# Nanobody mutations at the interface with a DUF1871 protein

The target was a DUF1871 domain-containing protein from Domibacillus.

Target sequence: MNETAQLNFALADVLQAFDPYKAGEGFYETEMADAIFAVHQQEDAVQLAAEIRRIYEHSFDEPMPGGNPIKLAETLLVIKNNSSCSL

Starting nanobody sequence: EVQLVESGGGLVQPGGSLTLSCAASGSISRVGLMAWYRQAPGKKRELVAGITARGVTFYMDSVKGRFTISRDNAKNSVYLQMNSLRAEDTAVYYCTAEVYEPGDPDSVDYWGQGTLVTVSS

In silico complex, binder last:
Amino acid sequence: MNETAQLNFALADVLQAFDPYKAGEGFYETEMADAIFAVHQQEDAVQLAAEIRRIYEHSFDEPMPGGNPIKLAETLLVIKNNSSCSL
Amino acid sequence: EVQLVESGGGLVQPGGSLTLSCAASGSISRVGLMAWYRQAPGKKRELVAGITARGVTFYMDSVKGRFTISRDNAKNSVYLQMNSLRAEDTAVYYCTAEVYEPGDPDSVDYWGQGTLVTVSS
């Protein structure tokens, strides 16, 4: 339980730096929560990146600049797969 | 722009210990992830350990319990304490920082020049 919360805190910390629409800190709370859920459902970086793009584009009604956030997805999966919280 | 400078690499015997340091020379406030990667000769680069802006840590399985990543906010520095070293830990170790710029969908990755760790009798 505490390890799962630490994992989600790490994921949130990374996502808080992600500002694809120049909206600023605090404007992505719902998208971050949905992205964290997607991390727990996906094992593939390409699929996760596409899901994150879909989540953010749905909320903002604008194409995400630059395409799929592959590096972000890879980072989030690295955190999940290397967390002390394997349970 | 961020510059990362590693230090602390060297030759060490199996079972020994070594501390790697990474000092940042630019602002890294709000950096999503700082990490150590390593690359052994003829092998792909691999993540070793990471630490988030709020100090949450994680490790690859083969180093858990032997390596500790830590952060000194006052010095804007990240450290990797390596204990119980093995021959397979021999590699060039790189400090990295992932920086997200507003409006960019991907991070800008900053890498140090690397520091060589050799574990050998």

All structures and effects on binding described here were predicted by computation, not measured.

## CDR1, CDR2 and the target helix around D13

The first candidate carried R54K in the binder's CDR2. In the starting design, which served as the initial baseline, R54 lay against target D13 and formed a salt bridge and a backbone hydrogen bond with it. The mutation was computed to be neutral and was not kept. K54 still rested on D13 but made neither polar interaction, which suggested that these added little at this position.

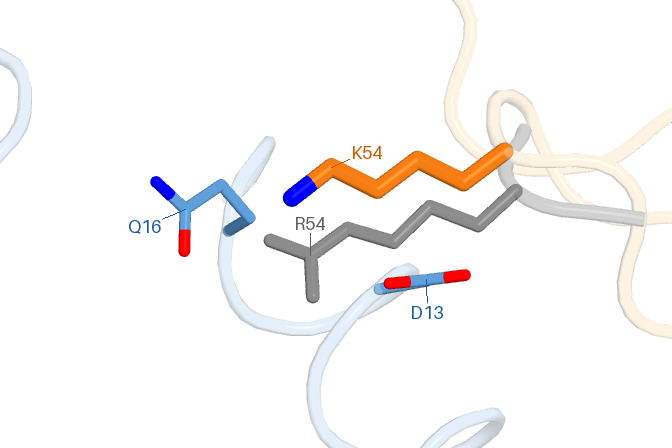
R54K beside target D13 and Q16, with the old side chain in gray, the new one in orange and target residues in blue. Each close-up shows one of several predicted models, with close polar atoms joined by dashes; the text counts only contacts that most of the models share.

The second candidate, R30T, altered a CDR1 arginine that only grazed target Q16 and A17. Its computed effect was negligible, and the baseline stood. T30 retained a faint contact with A17, so the long, charged side chain had probably contributed little.

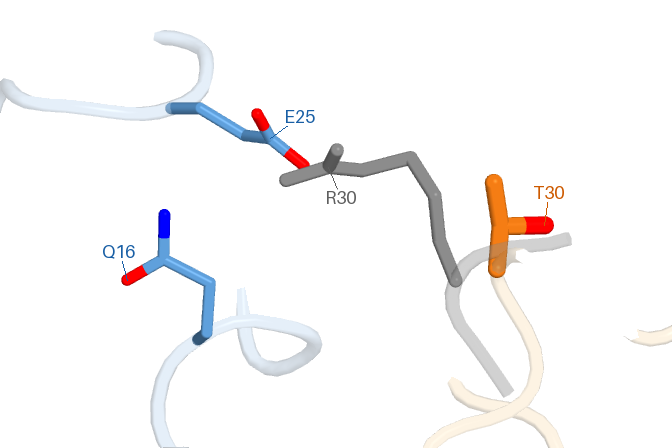
R30T with target Q16 and E25.

In the third candidate, A53I enlarged a CDR2 residue that brushed target D13. This too was computed to be neutral, and A53 stayed. I53 found no consistent partner on the target. Added hydrophobic bulk generally helps only when it has a surface to cover, and here it apparently had none.

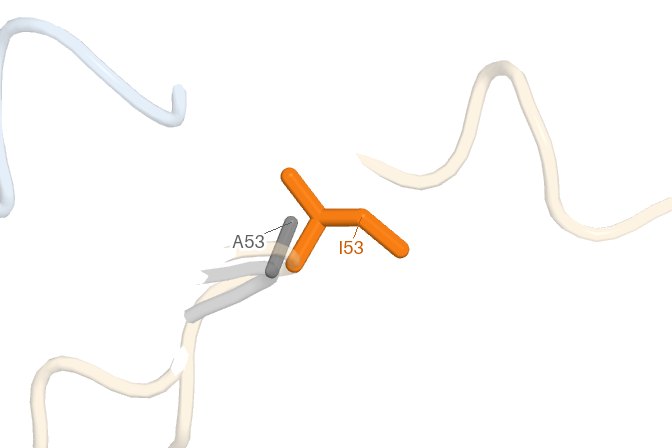
A53I, with no target residue near enough to be drawn.

The fourth candidate combined T52S in CDR2 with E98H and E101K in CDR3. Binder T52 had packed against target A10 and D13 and hydrogen-bonded to D13. Binder E98 had touched and hydrogen-bonded to target T75, while E101 had just reached target D19. The combination was computed to be strongly unfavorable and was discarded. No reliable binding arrangement emerged, so the new contacts could not be read. Removing the threonine methyl group or making CDR3 more positive might have mattered, but the effects could not be separated.

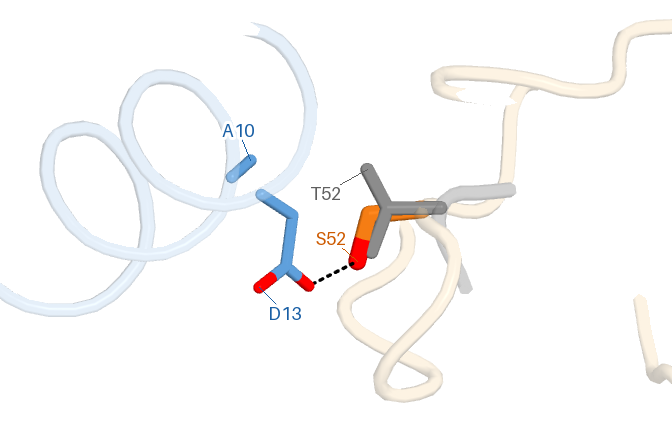
T52S with target A10 and D13.

The fifth candidate, R30S, returned to the arginine at the fringe of target Q16 and A17. No appreciable change was computed, and the starting design remained the baseline. Like threonine, serine kept only a glancing contact with A17, supporting the view that this side chain was peripheral.

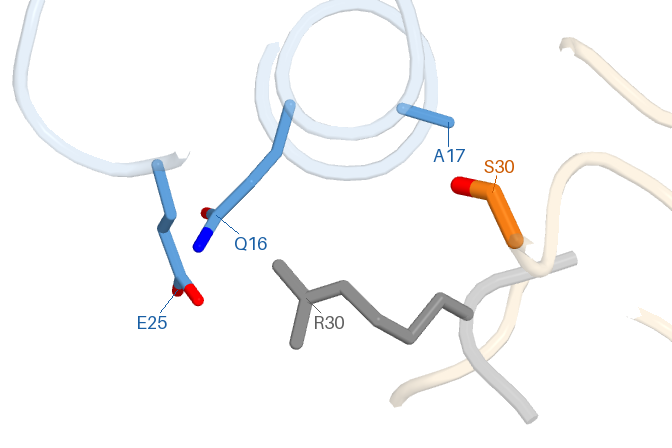
R30S with target Q16, A17 and E25.

In the sixth candidate, V56I added a carbon to a CDR2 valine that rested on target A10. The mutation was computed to be favorable, and this design became the baseline. I56 reached target F9 as well as A10, probably covering more of the helix's nonpolar surface while preserving valine's branched shape. Over in CDR3, binder D106 also gained contact with target P69 and a hydrogen bond to the backbone of target L72, so the benefit may not have been wholly local.

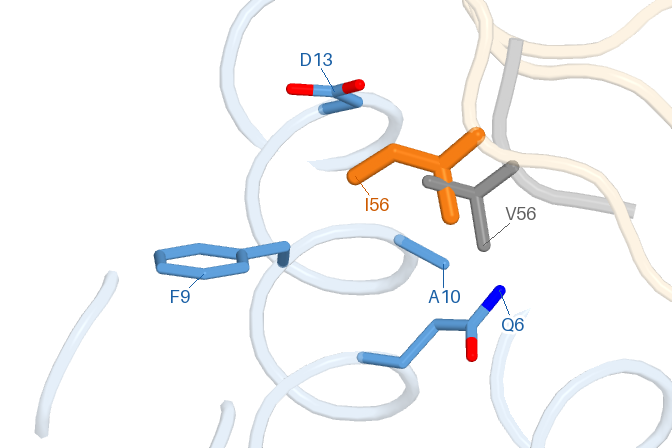
V56I with target Q6, F9, A10 and D13.

The seventh candidate introduced R54N into the I56 baseline, replacing the arginine that paired with target D13. The exchange was computed to be neutral and was not adopted. N54 lay against D13 and hydrogen-bonded to it without a salt bridge. As with lysine, the ion pair appeared dispensable.

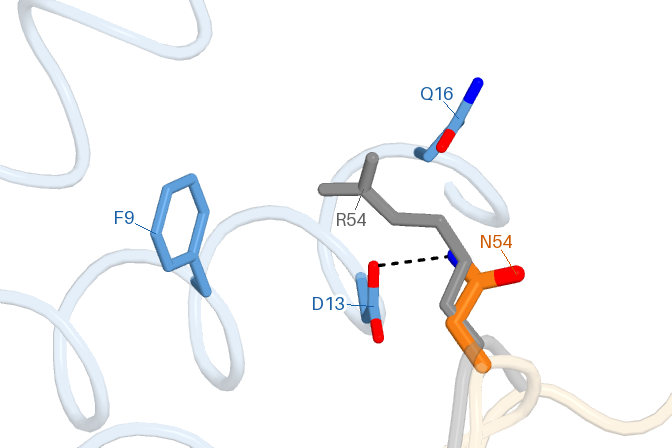
R54N with target F9, D13 and Q16.

The eighth candidate carried L33F in CDR1, where leucine lightly touched target V14 and T75. Its computed effect was unfavorable, so L33 was retained. F33 packed against target T75 and I79, and binder P105 gained contacts with target F18 and M64, but binder D106 lost its hydrogen bond to the target L72 backbone. The larger ring may have disturbed the neighboring fit, although the contacts alone did not establish a cause.

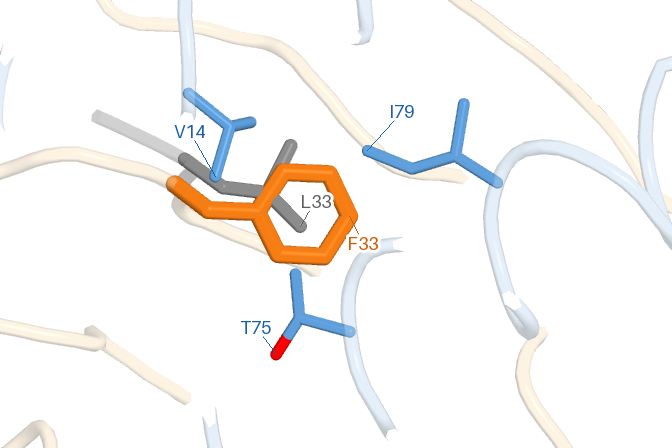
L33F with target V14, T75 and I79.

With R54H, the ninth candidate again replaced the binder's salt-bridge partner for target D13. The result was computed to be neutral, leaving the baseline unchanged. H54 stayed against D13, kept the backbone hydrogen bond and offered further hydrogen bonding in place of the salt bridge. Lysine, asparagine and histidine had now all served here, suggesting that a polar residue in contact with D13 was enough. Binder D106 again lost its bond to target L72, so that loss alone was unlikely to explain the L33F result.

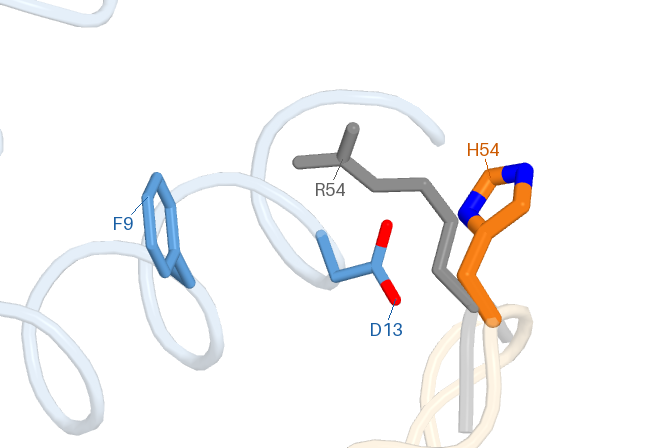
R54H with target F9 and D13.

## CDR3 and the target surface from K22 to P69

The tenth candidate brought together E98T, P102R and D106P, all in CDR3. In the baseline, E98 hydrogen-bonded to target T75 and P102 leaned on target K22. Binder D106 lay against target P69 and K71 and hydrogen-bonded to the backbone of target I70, K71 and L72. Together the mutations were computed to be strongly unfavorable, and none was kept. The binder could no longer be placed with confidence. Target I70 to L72 began a helix, where free backbone NH groups typically welcome a carboxylate. Proline could not cap the helix in that way, though the other mutations may also have contributed.

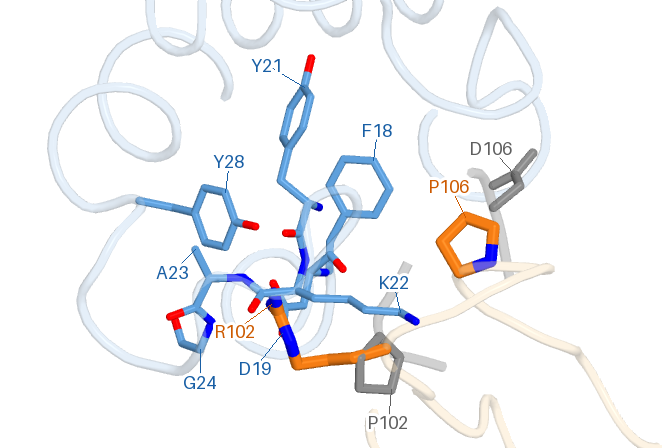
D106P and P102R laid onto the earlier design's pose, with target residues including F18, D19, Y21 and K22.

The eleventh candidate contained T52A, Y100L and P102H. Binder T52 had contacted target A10 and D13, Y100 in CDR3 had sat against target A17, F18 and L72, and P102 had met target K22. A large unfavorable effect was computed, and the baseline held. The model gave no dependable complex. Alanine lacked the hydroxyl for hydrogen bonding to D13, and leucine lacked the broad aromatic face of tyrosine, so separate parts of the interface may have been weakened at once.

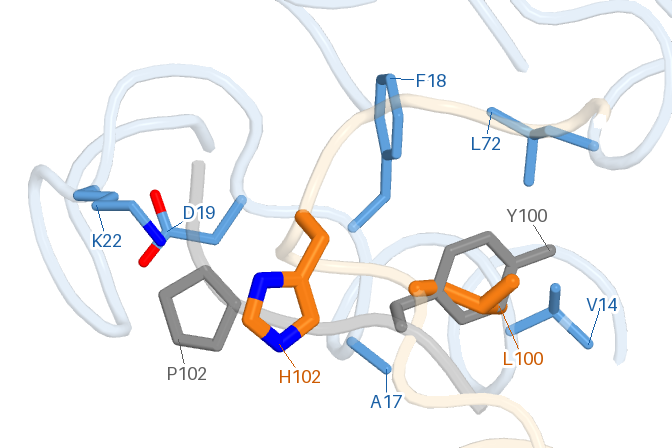
Y100L and P102H with target V14, A17, F18, D19, K22 and L72.

In the twelfth candidate, R54E and Y59R in CDR2 accompanied D106I. Binder R54 had paired with target D13, Y59 had skimmed target N82, and D106 had capped the target helix at I70. This set was also computed to be highly unfavorable and was dropped. No trustworthy pose was available for inspection. Glutamate might have repelled D13, unlike the uncharged or positive replacements tolerated earlier, and an isoleucine side chain could not accept hydrogen bonds from the helix. Neither explanation was isolated.

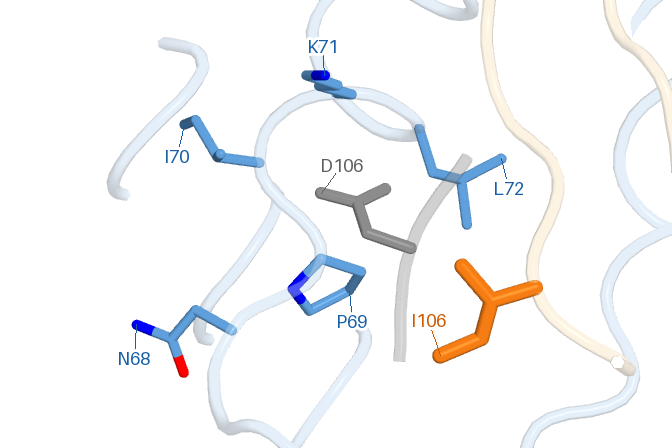
D106I laid onto the earlier design's pose, with target N68, P69, I70, K71 and L72.

The thirteenth candidate carried D106W alone, replacing the aspartate that engaged target P69 through L72. It was computed to be unfavorable, and D106 stayed. W106 lay against target F18 and P65 instead, and the binder shifted. Although binder P105 gained contact with target K22, binder Y100 lost target F18 and L72, and binder G103 lost its backbone-to-backbone hydrogen bond with target D19. The indole seemed both to forfeit the helix cap and to draw CDR3 away from its other contacts. This single mutation gave the most direct evidence that position 106 mattered.

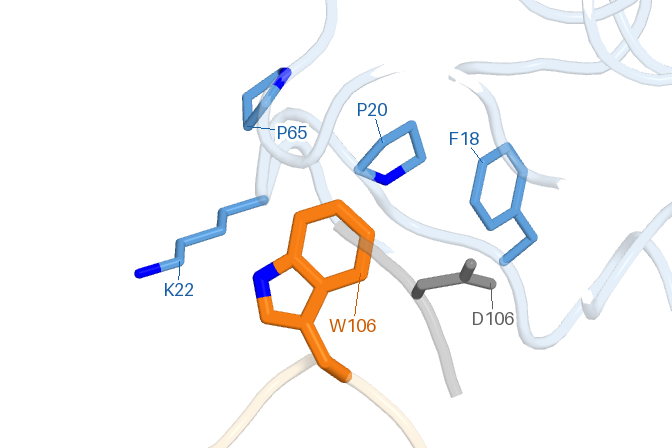
D106W with the old binder laid onto the new pose, beside target F18, P20, K22 and P65.

The fourteenth candidate joined R54S, P102D and D106M, at binder positions that had contacted target D13, K22 and the P69 to L72 segment, respectively. The computed outcome was strongly unfavorable, so the I56 design continued as the baseline. The binder's placement was too uncertain to assign contacts. Methionine could not reproduce a carboxylate cap, a shortcoming shared by every replacement tried at 106, but the roles of S54 and D102 remained unresolved.

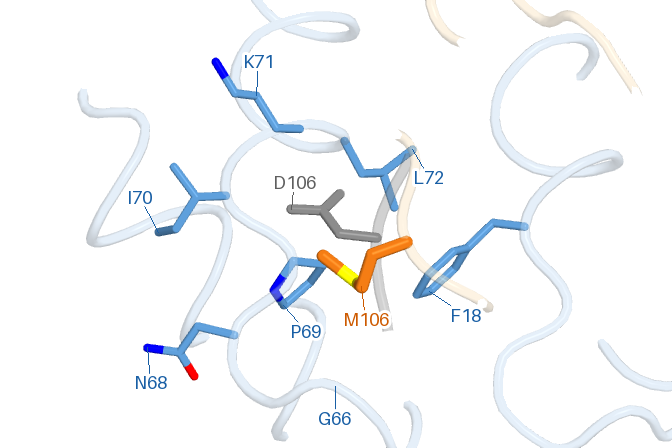
D106M with target F18, G66 and N68 through L72.

## CDR3 and the side chains around target K71 and L72

In the fifteenth candidate, Y100F removed the hydroxyl from the ring that lay against target A17, F18 and L72. The mutation was computed to be strongly favorable and joined V56I in a new baseline. F100 kept those contacts and added target V14. Binder R30 also settled against target A17, and binder L33 against target T75. The ring's partners were all nonpolar, and burying a hydroxyl without a hydrogen-bond partner is costly. Phenylalanine probably avoided that cost while retaining the aromatic surface missing from the earlier candidate containing Y100L.

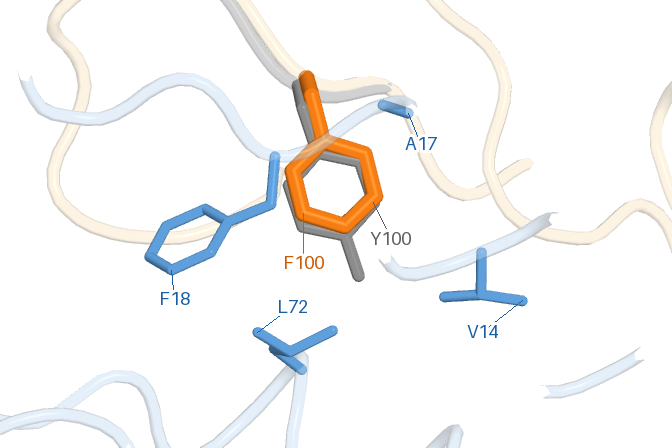
Y100F with target V14, A17, F18 and L72.

The sixteenth candidate, D109L, changed a CDR3 aspartate that had formed a salt bridge with target K71 in the starting design but only grazed it in the current baseline. Its effect was computed to be strongly unfavorable, and it was rejected. L109 made no lasting target contact. Binder D106 lost its packing against target P69 and its hydrogen bonds to the I70 and L72 backbone. New contacts from binder R30 to the target A17 backbone, and from binder P105 to target F18 and M64, evidently did not compensate. A negative charge near K71 may have helped position CDR3 even without close contact.

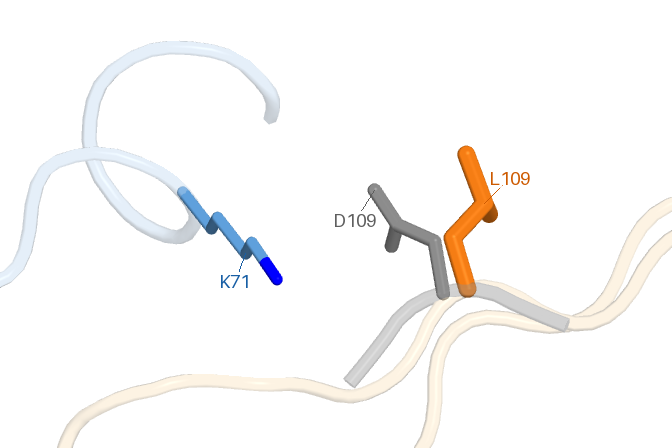
D109L with target K71.

The seventeenth candidate combined E98L, S107P and D109E in CDR3. Binder E98 had touched and hydrogen-bonded to target T75, S107 had brushed target K71 and L72, and D109 had been in marginal contact with K71. The combination was computed to be favorable, and all three mutations were carried forward. L98 packed against target K71 and T75, P107 against K71 and L72, and E109 lay along K71 and formed a salt bridge with it. The hydrogen bond from position 98 was gone, as was the packing of binder L33 on T75.

Lysine has a hydrocarbon stem and a charged tip, and the new residues plausibly suited both: leucine and proline offered nonpolar surface, while glutamate carried its charge farther than aspartate. No one mutation could be credited. The result also showed that E98 was replaceable in this setting, so its loss could not simply be blamed for the earlier candidates containing E98H or E98T.

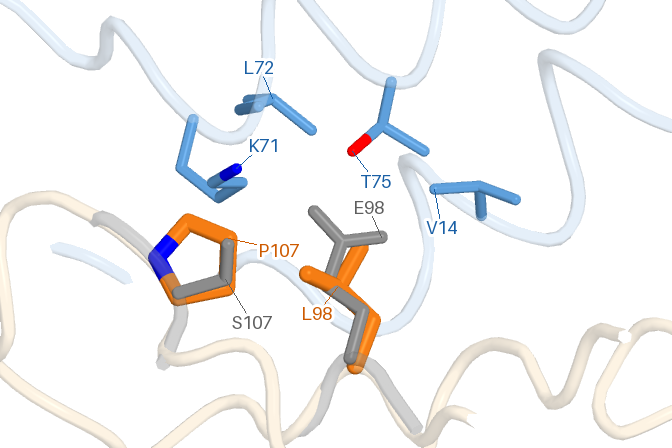
E98L and S107P with target V14, K71, L72 and T75.

## The interface as a whole

The seventeenth candidate was the best design overall. It carried V56I, E98L, Y100F, S107P and D109E, was computed to be strongly favorable relative to the start, and had a confidently predicted interface.

Final nanobody sequence: EVQLVESGGGLVQPGGSLTLSCAASGSISRVGLMAWYRQAPGKKRELVAGITARGITFYMDSVKGRFTISRDNAKNSVYLQMNSLRAEDTAVYYCTALVFEPGDPDPVEYWGQGTLVTVSS

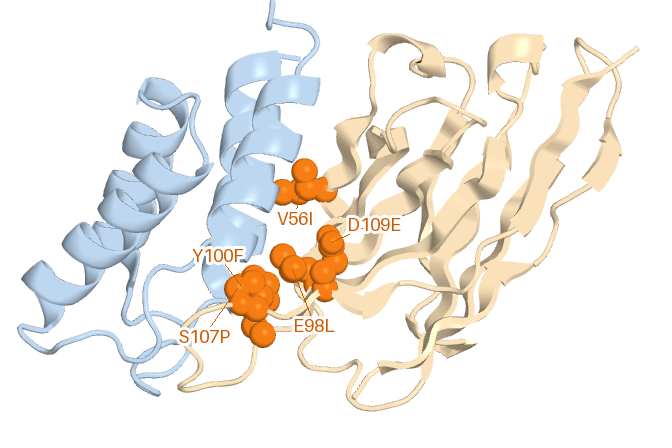
The whole final complex, with the target in pale blue, the binder in pale orange and side chains that differ from the start as orange spheres.

The predictions favored closely fitted nonpolar side chains: phenylalanine at binder position 100 against target V14, A17, F18 and L72, and isoleucine at 56 against target F9 and A10. They also favored aspartate at 106 to cap the target helix at I70, and an acidic residue at 109 near target K71, with E109, L98 and P107 supported as a group. The best model retained binder T52 on target A10 and D13, the G103 backbone bond to target D19, and binder L47, F58 and P105 against target V78, I79 and P65, respectively, although none of these was tested alone.

Binder positions 30, 53 and 54 tolerated the single mutations tried but offered no predicted gain. The predictions argued against phenylalanine at 33, hydrophobic replacements for the carboxylates at 106 and 109, and, less specifically, the combinations that altered T52 or P102. For this target, they favored modest refinements of nonpolar fit, with the acidic groups at 106 and 109 left in place.